# Fitting a nanobody to an HPt domain

The site on this HPt domain-containing protein from Desulfotalea psychrophila poses a problem of mixed chemistry. Its helices and a connecting loop set greasy side chains right beside amides and charges, so a nanobody must cover the former without stranding the latter away from water. All structures and changes in binding here come from computation, and none is measured at the bench.

Target sequence: MWWIGDIYYILKGDTMCEEVSRTCIKKHLLEQFGLEEAQIDALIPRFCTAMIQNQQELDTAIASAVMADIARAAHKIKGALLNLGLQGAGDCALTIEQAAKQESVSFDFSGVSGKLAEILRPLQQ

Starting nanobody: QVQLQESGGGLVQPGGSLRLSCAASGSISIFLLLGWYRQPPGKQREWVATITNEDTPIYADSVKGRFAISRDNAKNTVYLQMNDLKPEDTAVYYCNAISIYGRSWGQGTQVTVSS

Predicted structure:
Amino acid sequence: MWWIGDIYYILKGDTMCEEVSRTCIKKHLLEQFGLEEAQIDALIPRFCTAMIQNQQELDTAIASAVMADIARAAHKIKGALLNLGLQGAGDCALTIEQAAKQESVSFDFSGVSGKLAEILRPLQQ
Amino acid sequence: QVQLQESGGGLVQPGGSLRLSCAASGSISIFLLLGWYRQPPGKQREWVATITNEDTPIYADSVKGRFAISRDNAKNTVYLQMNDLKPEDTAVYYCNAISIYGRSWGQGTQVTVSS
Repeated sequence: MWWIGDIYYILKGDTMCEEVSRTCIKKHLLEQFGLEEAQIDALIPRFCTAMIQNQQELDTAIASAVMADIARAAHKIKGALLNLGLQGAGDCALTIEQAAKQESVSFDFSGVSGKLAEILRPLQQ
Repeated sequence: QVQLQESGGGLVQPGGSLRLSCAASGSISIFLLLGWYRQPPGKQREWVATITNEDTPIYADSVKGRFAISRDNAKNTVYLQMNDLKPEDTAVYYCNAISIYGRSWGQGTQVTVSS
């Protein structure tokens, strides 16, 4: 929602990834940041590894049941996902963040985090 | 949030050497890529070299074999050893860092290669 390009950038749609794939992430980074291909080829696998670690941190926060920690962890992963152009995954992280900020006791944090992990599974290859 | 500060620039004759340093105000272990760009007079900024968080260096073709990038996590510093300098290497050199949360830039250091 709010990242480097703000809402205007997100509304352009054609620069964001509809699917979670390393190919789409590469295209997004080339078009939006002007990085050289060699830099992007080095960046993508390291970015993906860091995202996996962020998912684990979110799950740890959910296990702690401390809403502020959940919101913080979800906020971080949302920002990183939007930086990669992964709108759908970022929106999923946003729902977790918002529910935690609202202290929703009825929100299924573990279930939605599991769905986010499934969305990100193609990055683990 | 992490600030980057370059140093080591100066005036050098063709064929000479300089070593640039980029000191970070905090840990550089959070960065996935660290590197150097340069902006020659009247030209656009161009990539020079990158080093990964696993110490793998990557170079632009124009500097391969002459420049060497390295990092020292204990000192939170990235280095660019520049050898066999040529007049076309004259530029402002910028340190750059990329994390999953964005990019950071230094303010630049001037390198002038002139006879």

Numbering runs sequentially along each chain, not by an antibody scheme. Each step mutates the parent, meaning the best design so far.

## Step 1: T52Y/I58W/I100Y/Y101L

In CDR2, Thr52 rests against target Arg46, and Ile58 grazes target Ala38 and Ala42. In CDR3, Ile100 packs on the target's Phe47 and Ala80, its backbone hydrogen-bonding to Asn83, while Tyr101 hydrogen-bonds to target Asn54 and leans on Lys76.

Predicted binding after these mutations is reduced. No reliable pose emerges. The added aromatic bulk may crowd the interface, but no single mutation can be blamed.

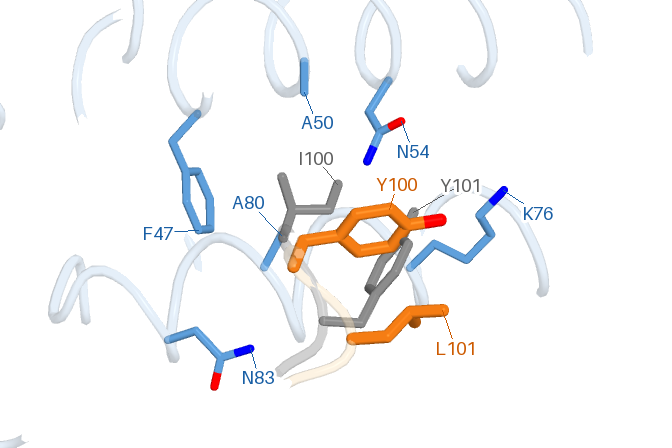
I100Y/Y101L overlaid on the parent's pose near target Phe47, Asn54 and Lys76, with old side chains gray, new ones orange and target residues blue. In every panel, a dashed line is a polar contact in that particular model; the text follows the consensus of the predictions, so the two can differ.

## Step 2: L33P/G102S

Leu33 in CDR1 lies against the target's Gln39, Ala42 and Leu43. Gly102 in CDR3 only brushes target Asn83.

In short, the prediction is far worse, with no dependable placement. Proline lacks a backbone NH and might distort CDR1 here, though the serine is not tested separately.

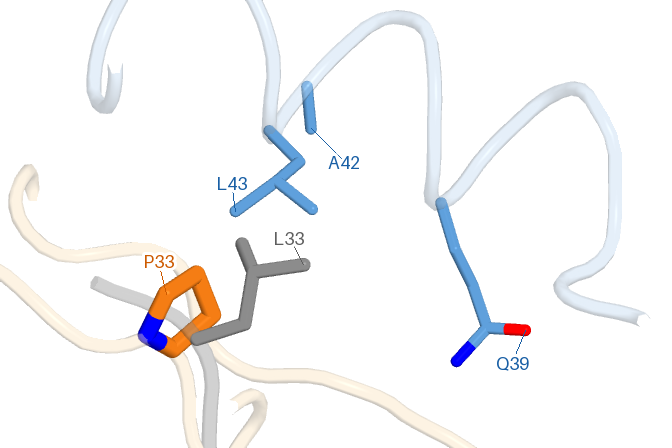
L33P overlaid on the parent's pose beside target Gln39, Ala42 and Leu43.

## Step 3: L32I/L33F

Binder Leu32 covers the target's Leu43, Arg46 and Phe47, next to Leu33 on its patch around Ala42.

With this pair, the modelled grip stays about the same, so the parent stands. The pose shifts, however: Ile32 now meets target Ile7 and Phe33, and the binder's new phenylalanine meets target Phe33, Leu35 and Leu43. It seems to exchange one hydrophobic fit for another.

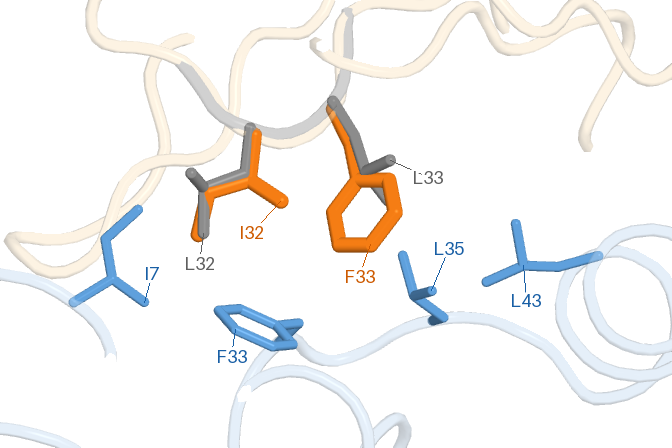
L32I/L33F near target Ile7, Phe33, Leu35 and Leu43, with the old binder overlaid on the new pose.

## Step 4: L32G/G102L

This removes the Leu32 side chain from target Leu43, Arg46 and Phe47, and adds one at Gly102, at the margin of target Asn83.

Computed binding falls sharply, and the pose becomes uncertain. Glycine may leave CDR1 too flexible, or the new leucine may not fit.

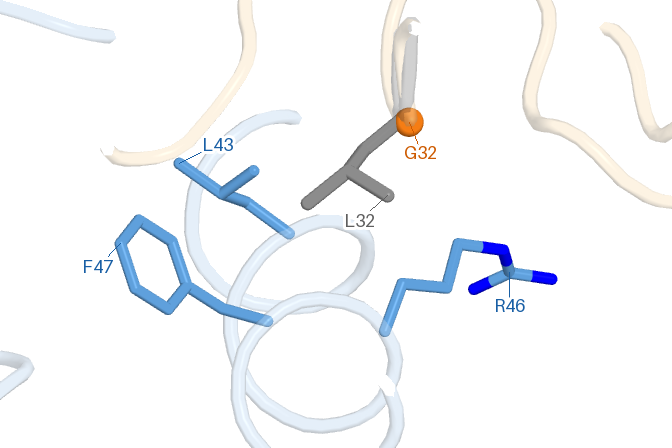
L32G overlaid on the parent's pose near target Leu43, Arg46 and Phe47.

## Step 5: N53D

Asn53 in CDR2 hydrogen-bonds to target Arg46, which already forms a salt bridge with binder Glu54.

In a word, the prediction is neutral, and the parent is kept. Asp53 packs on Arg46 and makes its own salt bridge, while Thr52 gains a hydrogen bond to the same arginine. The cost of desolvating another charge may cancel the benefit.

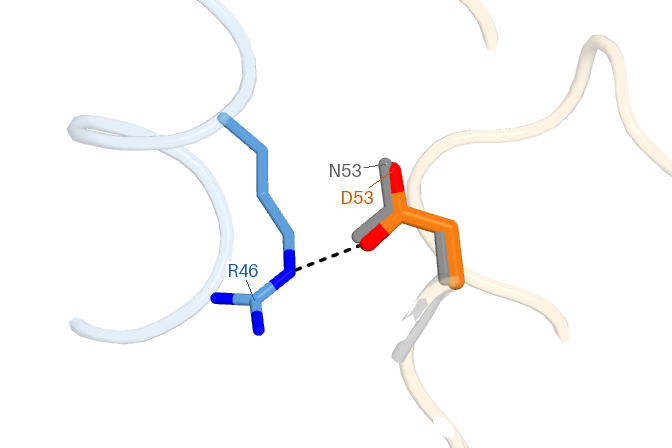
N53D beside target Arg46.

## Step 6: L33V/T52P/N53K/I58N

Leu33 sits on target Gln39, Ala42 and Leu43, Thr52 and Asn53 both engage target Arg46, and Ile58 skims the edge of the site.

The nanobody's hold is expected to loosen greatly, and it finds no settled pose. Lysine beside an arginine and proline in CDR2 are both plausible culprits, but this combination cannot separate them.

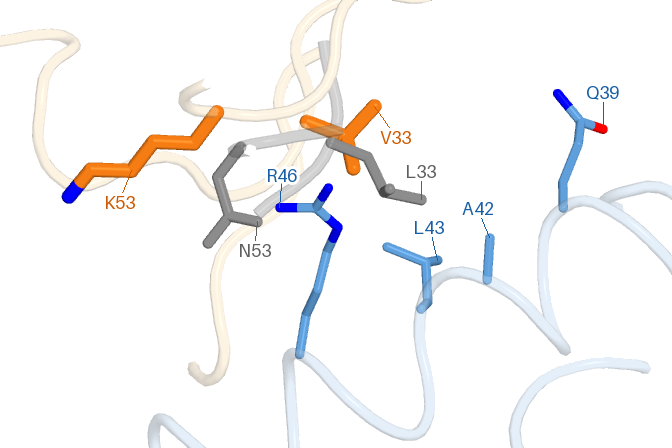
L33V/N53K with target Gln39, Ala42, Leu43 and Arg46.

## Step 7: I100V/Y101F/G102Y/R103K

All these lie in CDR3. Ile100 contacts target Phe47, Ala80 and Asn83, and Tyr101 contacts target Asn54 and Lys76. Gly102 lightly touches target Asn83, as Arg103 does target Phe33 and Leu35.

Predicted binding is much reduced, without a trustworthy pose. Valine may underfill the hydrophobic patch and phenylalanine lacks tyrosine's hydroxyl, though the other mutations could matter as much.

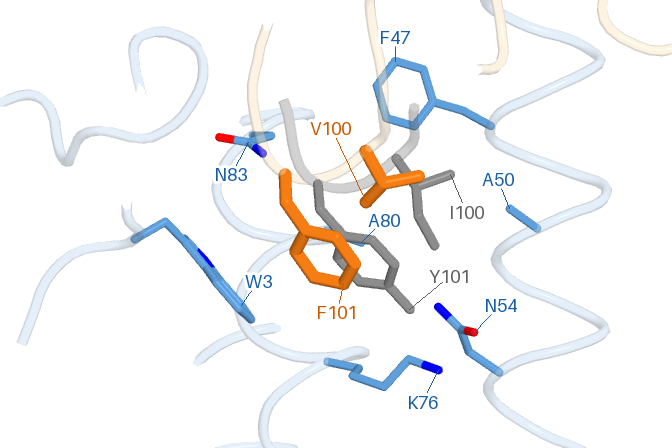
I100V/Y101F near target Phe47, Ala50, Asn54, Lys76 and Ala80.

## Step 8: T52I

Thr52, packed against target Arg46, keeps its branched shape but trades its hydroxyl for a larger hydrocarbon group.

The computed verdict is far worse. This mutation alone costs the complex its defined pose, suggesting that the space beside Arg46 is tight or that the hydroxyl matters.

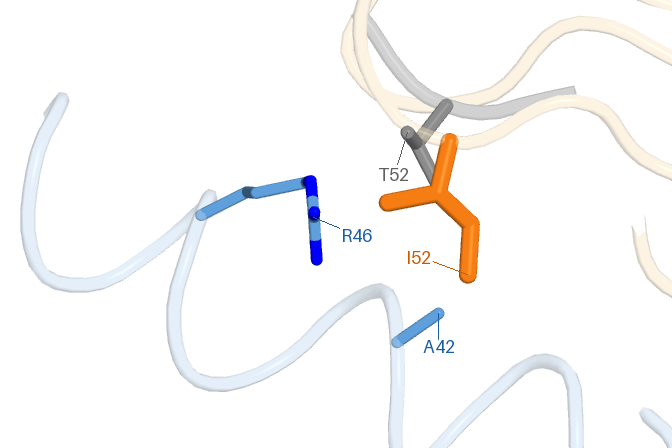
T52I overlaid on the parent's pose near target Ala42 and Arg46.

## Step 9: T52D

The same threonine against target Arg46 now becomes a carboxylate.

The modelled hold loosens drastically, with no convincing pose. An opposite charge nearby is evidently not enough. Taken with isoleucine, this suggests that the position needs threonine's particular combination of small size, branching and neutral polarity.

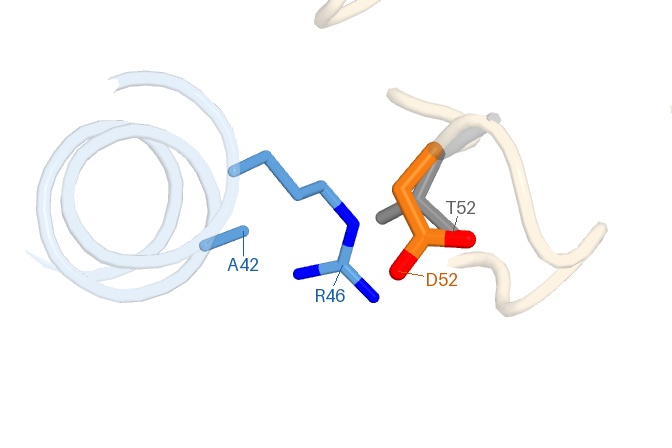
T52D overlaid on the parent's pose near target Ala42 and Arg46.

## Step 10: T52D/N53S

Here the aspartate at Thr52 comes with a serine in place of Asn53, changing adjacent partners of target Arg46.

Binding is predicted to drop steeply, again without a reliable pose. T52D does that by itself, so we learn only that serine does not rescue it.

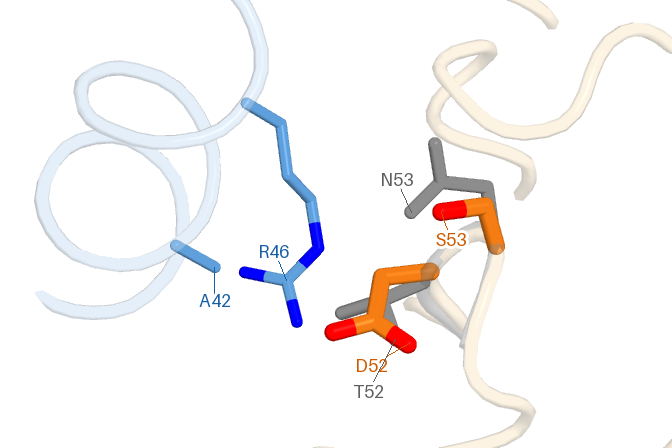
T52D/N53S overlaid on the parent's pose near target Ala42 and Arg46.

## Step 11: N53D/Y101Q

Asn53 hydrogen-bonds to target Arg46, while Tyr101 spans target Asn54 and Lys76.

The prediction comes out roughly neutral, and the parent remains. Asp53 again forms its salt bridge. Gln101 gives up target Asn54 but packs on Lys76, hydrogen-bonds to that residue's backbone, and uses its own backbone to bond with Asn83. These replacements probably make up for the lost ring.

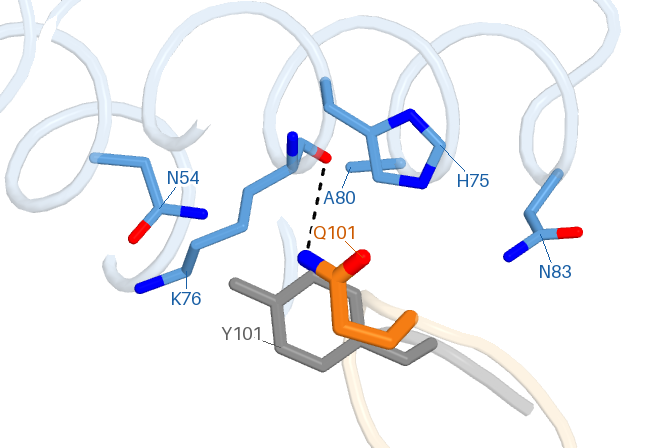
Y101Q near target Asn54, Lys76, Ala80 and Asn83.

## Step 12: L32P/N53D/E54D/I100L

Leu32 covers target Leu43, Arg46 and Phe47. Binder Asn53 and Glu54 hold Arg46 by hydrogen bond and salt bridge respectively, and Ile100 sits on target Phe47 and Ala80.

With these mutations the predicted hold tightens, and this becomes the parent. Pro32 touches only Arg46, to which both aspartates form salt bridges. Leu100 keeps the isoleucine's contacts and extends to target Ala50, Met51 and Leu84. Leucine may fill that patch better and proline may steady CDR1, but the credit is shared, and N53D alone was neutral.

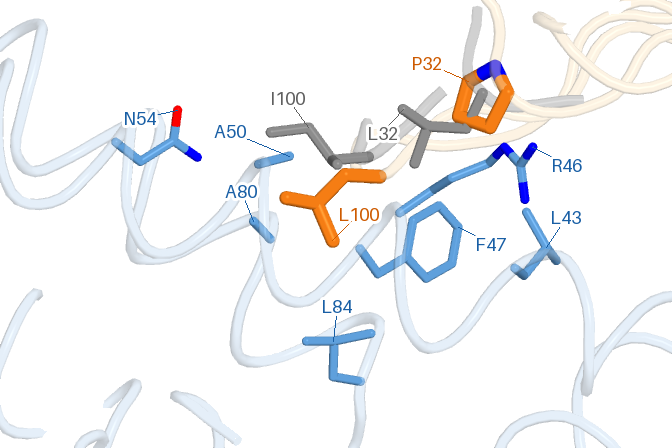
I100L/L32P among target Leu43, Arg46, Phe47, Ala50, Ala80 and Leu84.

## Step 13: R103M

In the new parent, Arg103 of CDR3 hydrogen-bonds to the backbone of target Phe33.

Computed binding improves, and the mutation is carried forward. Met103 gives up that bond and packs on target Leu35, while binder Leu33 picks up target Ala42. A flexible, uncharged side chain probably suits this greasy loop better than a guanidinium.

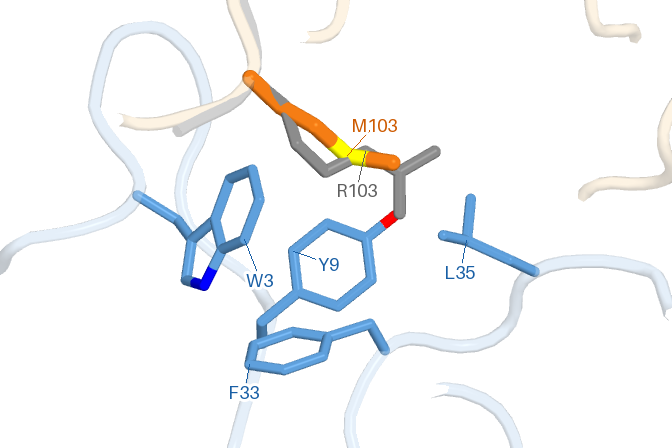
R103M near target Phe33 and Leu35, with the old binder overlaid on the new pose.

## Step 14: D54E

Binder Asp54, salt-bridged to target Arg46, returns to the longer glutamate.

Put simply, the prediction is worse, so aspartate stays. The salt bridge survives, although binder Leu33 loses target Ala42. The contacts hardly explain the result, but the shorter acid may be cheaper to hold in place.

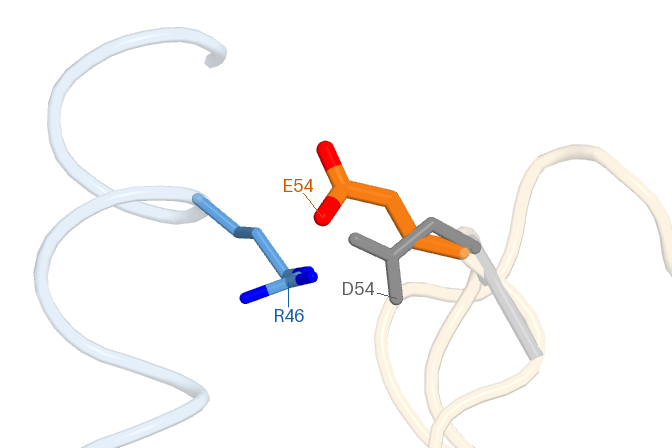
D54E beside target Arg46.

## Step 15: L33V/G102D

Leu33 packs on target Gln39, Ala42 and Leu43, and Gly102 just reaches target Asn83.

The grip is expected to tighten with this pair, which becomes the parent. Val33 keeps the same partners, and Asp102 makes no lasting target contact. Framework Tyr37 gains packing on target Glu36 and Gln39 and a hydrogen bond to the Glu36 backbone, while binder Trp47 lets go of Gln39. The smaller valine may let the framework settle closer, though an indirect effect of the aspartate is possible.

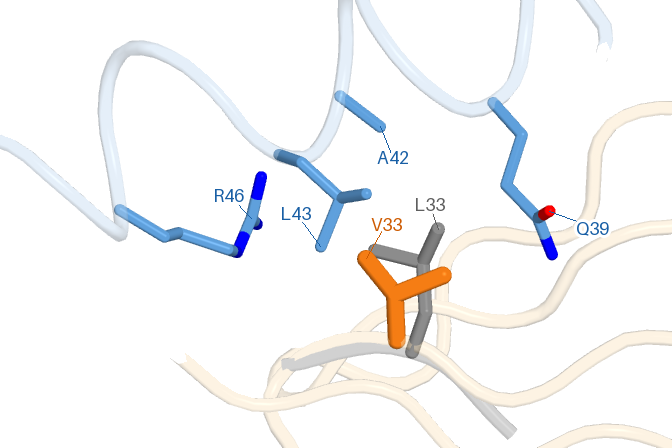
L33V near target Gln39, Ala42, Leu43 and Arg46.

## Step 16: P32A/I58R/I98V/L100R

Pro32 rests on target Arg46, and Ile58 grazes target Ala42. In CDR3, Ile98 packs on target Leu35, Gln39 and Leu43, and Leu100 on target Phe47, Ala50, Ala80 and Leu84.

Modelled binding is greatly reduced, and no clear pose remains. Putting arginine into the hydrophobic patch at binder position 100 is a likely cause, though it is not isolated.

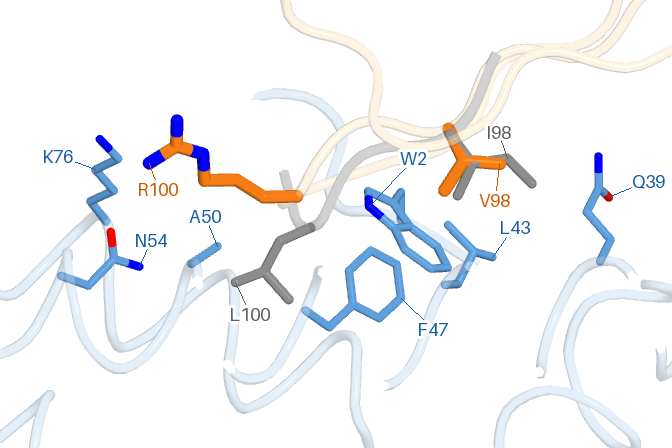
L100R/I98V overlaid on the parent's pose near target Gln39, Leu43, Phe47 and Ala50.

## Step 17: I58V/M103F

Ile58 has only a glancing contact with target Ala42, while Met103 now lies on target Phe33 and Leu35.

The forecast is about neutral, so the parent is retained. Val58 has no steady partner, and Phe103 adds target Leu29, Phe47 and Asn83 to the methionine's contacts. But binder Thr50 loses its hydrogen bond to target Gln39, and Ile98 its packing there, which may offset the gain.

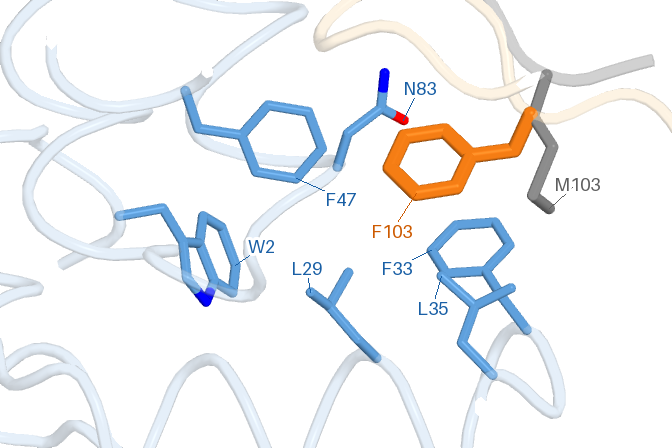
M103F among target Leu29, Phe33, Leu35, Phe47 and Asn83.

## What this target asks of a binder

The best design comes from step 15 and carries L32P/L33V/N53D/E54D/I100L/G102D/R103M. It is predicted to bind far better than the start, with a confidently modelled interface.

Final nanobody: QVQLQESGGGLVQPGGSLRLSCAASGSISIFPVLGWYRQPPGKQREWVATITDDDTPIYADSVKGRFAISRDNAKNTVYLQMNDLKPEDTAVYYCNAISLYDMSWGQGTQVTVSS

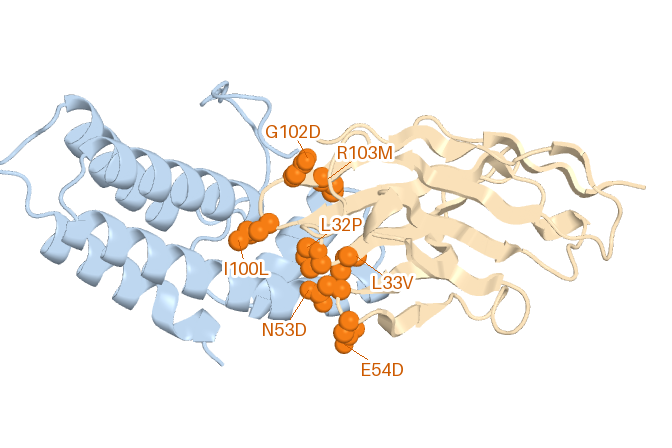
The whole final complex, with the target pale blue, the binder pale orange and side chains that differ from the start as orange spheres.

Around target Arg46, the predictions favor threonine at binder position 52 and a short acid at 54, with Asp53 and Pro32 as compatible neighbors. Target Gln39 takes hydrogen bonds from binder Tyr37, Thr50 and Asn96, with Val33 and Ile98 packing alongside and binder Trp47 covering target Glu36 and Ala38.

On the hydrophobic surface, the predictions favor leucine at binder position 100, facing target Phe47, Ala50, Ala80 and Leu84, with its backbone bonded to Asn83. Position 103 suits methionine, or perhaps phenylalanine, over arginine against target Phe33 and Leu35. Position 101 accepts tyrosine or glutamine, each able to pack and hydrogen-bond near target Lys76.

The clearest thing to avoid is replacing Thr52. Glycine at binder position 32, proline at 33, lysine at 53 and arginine at 100 are also suspect, though each appears only in combination. Finally, an extra salt bridge or a wider footprint does not by itself improve predicted binding.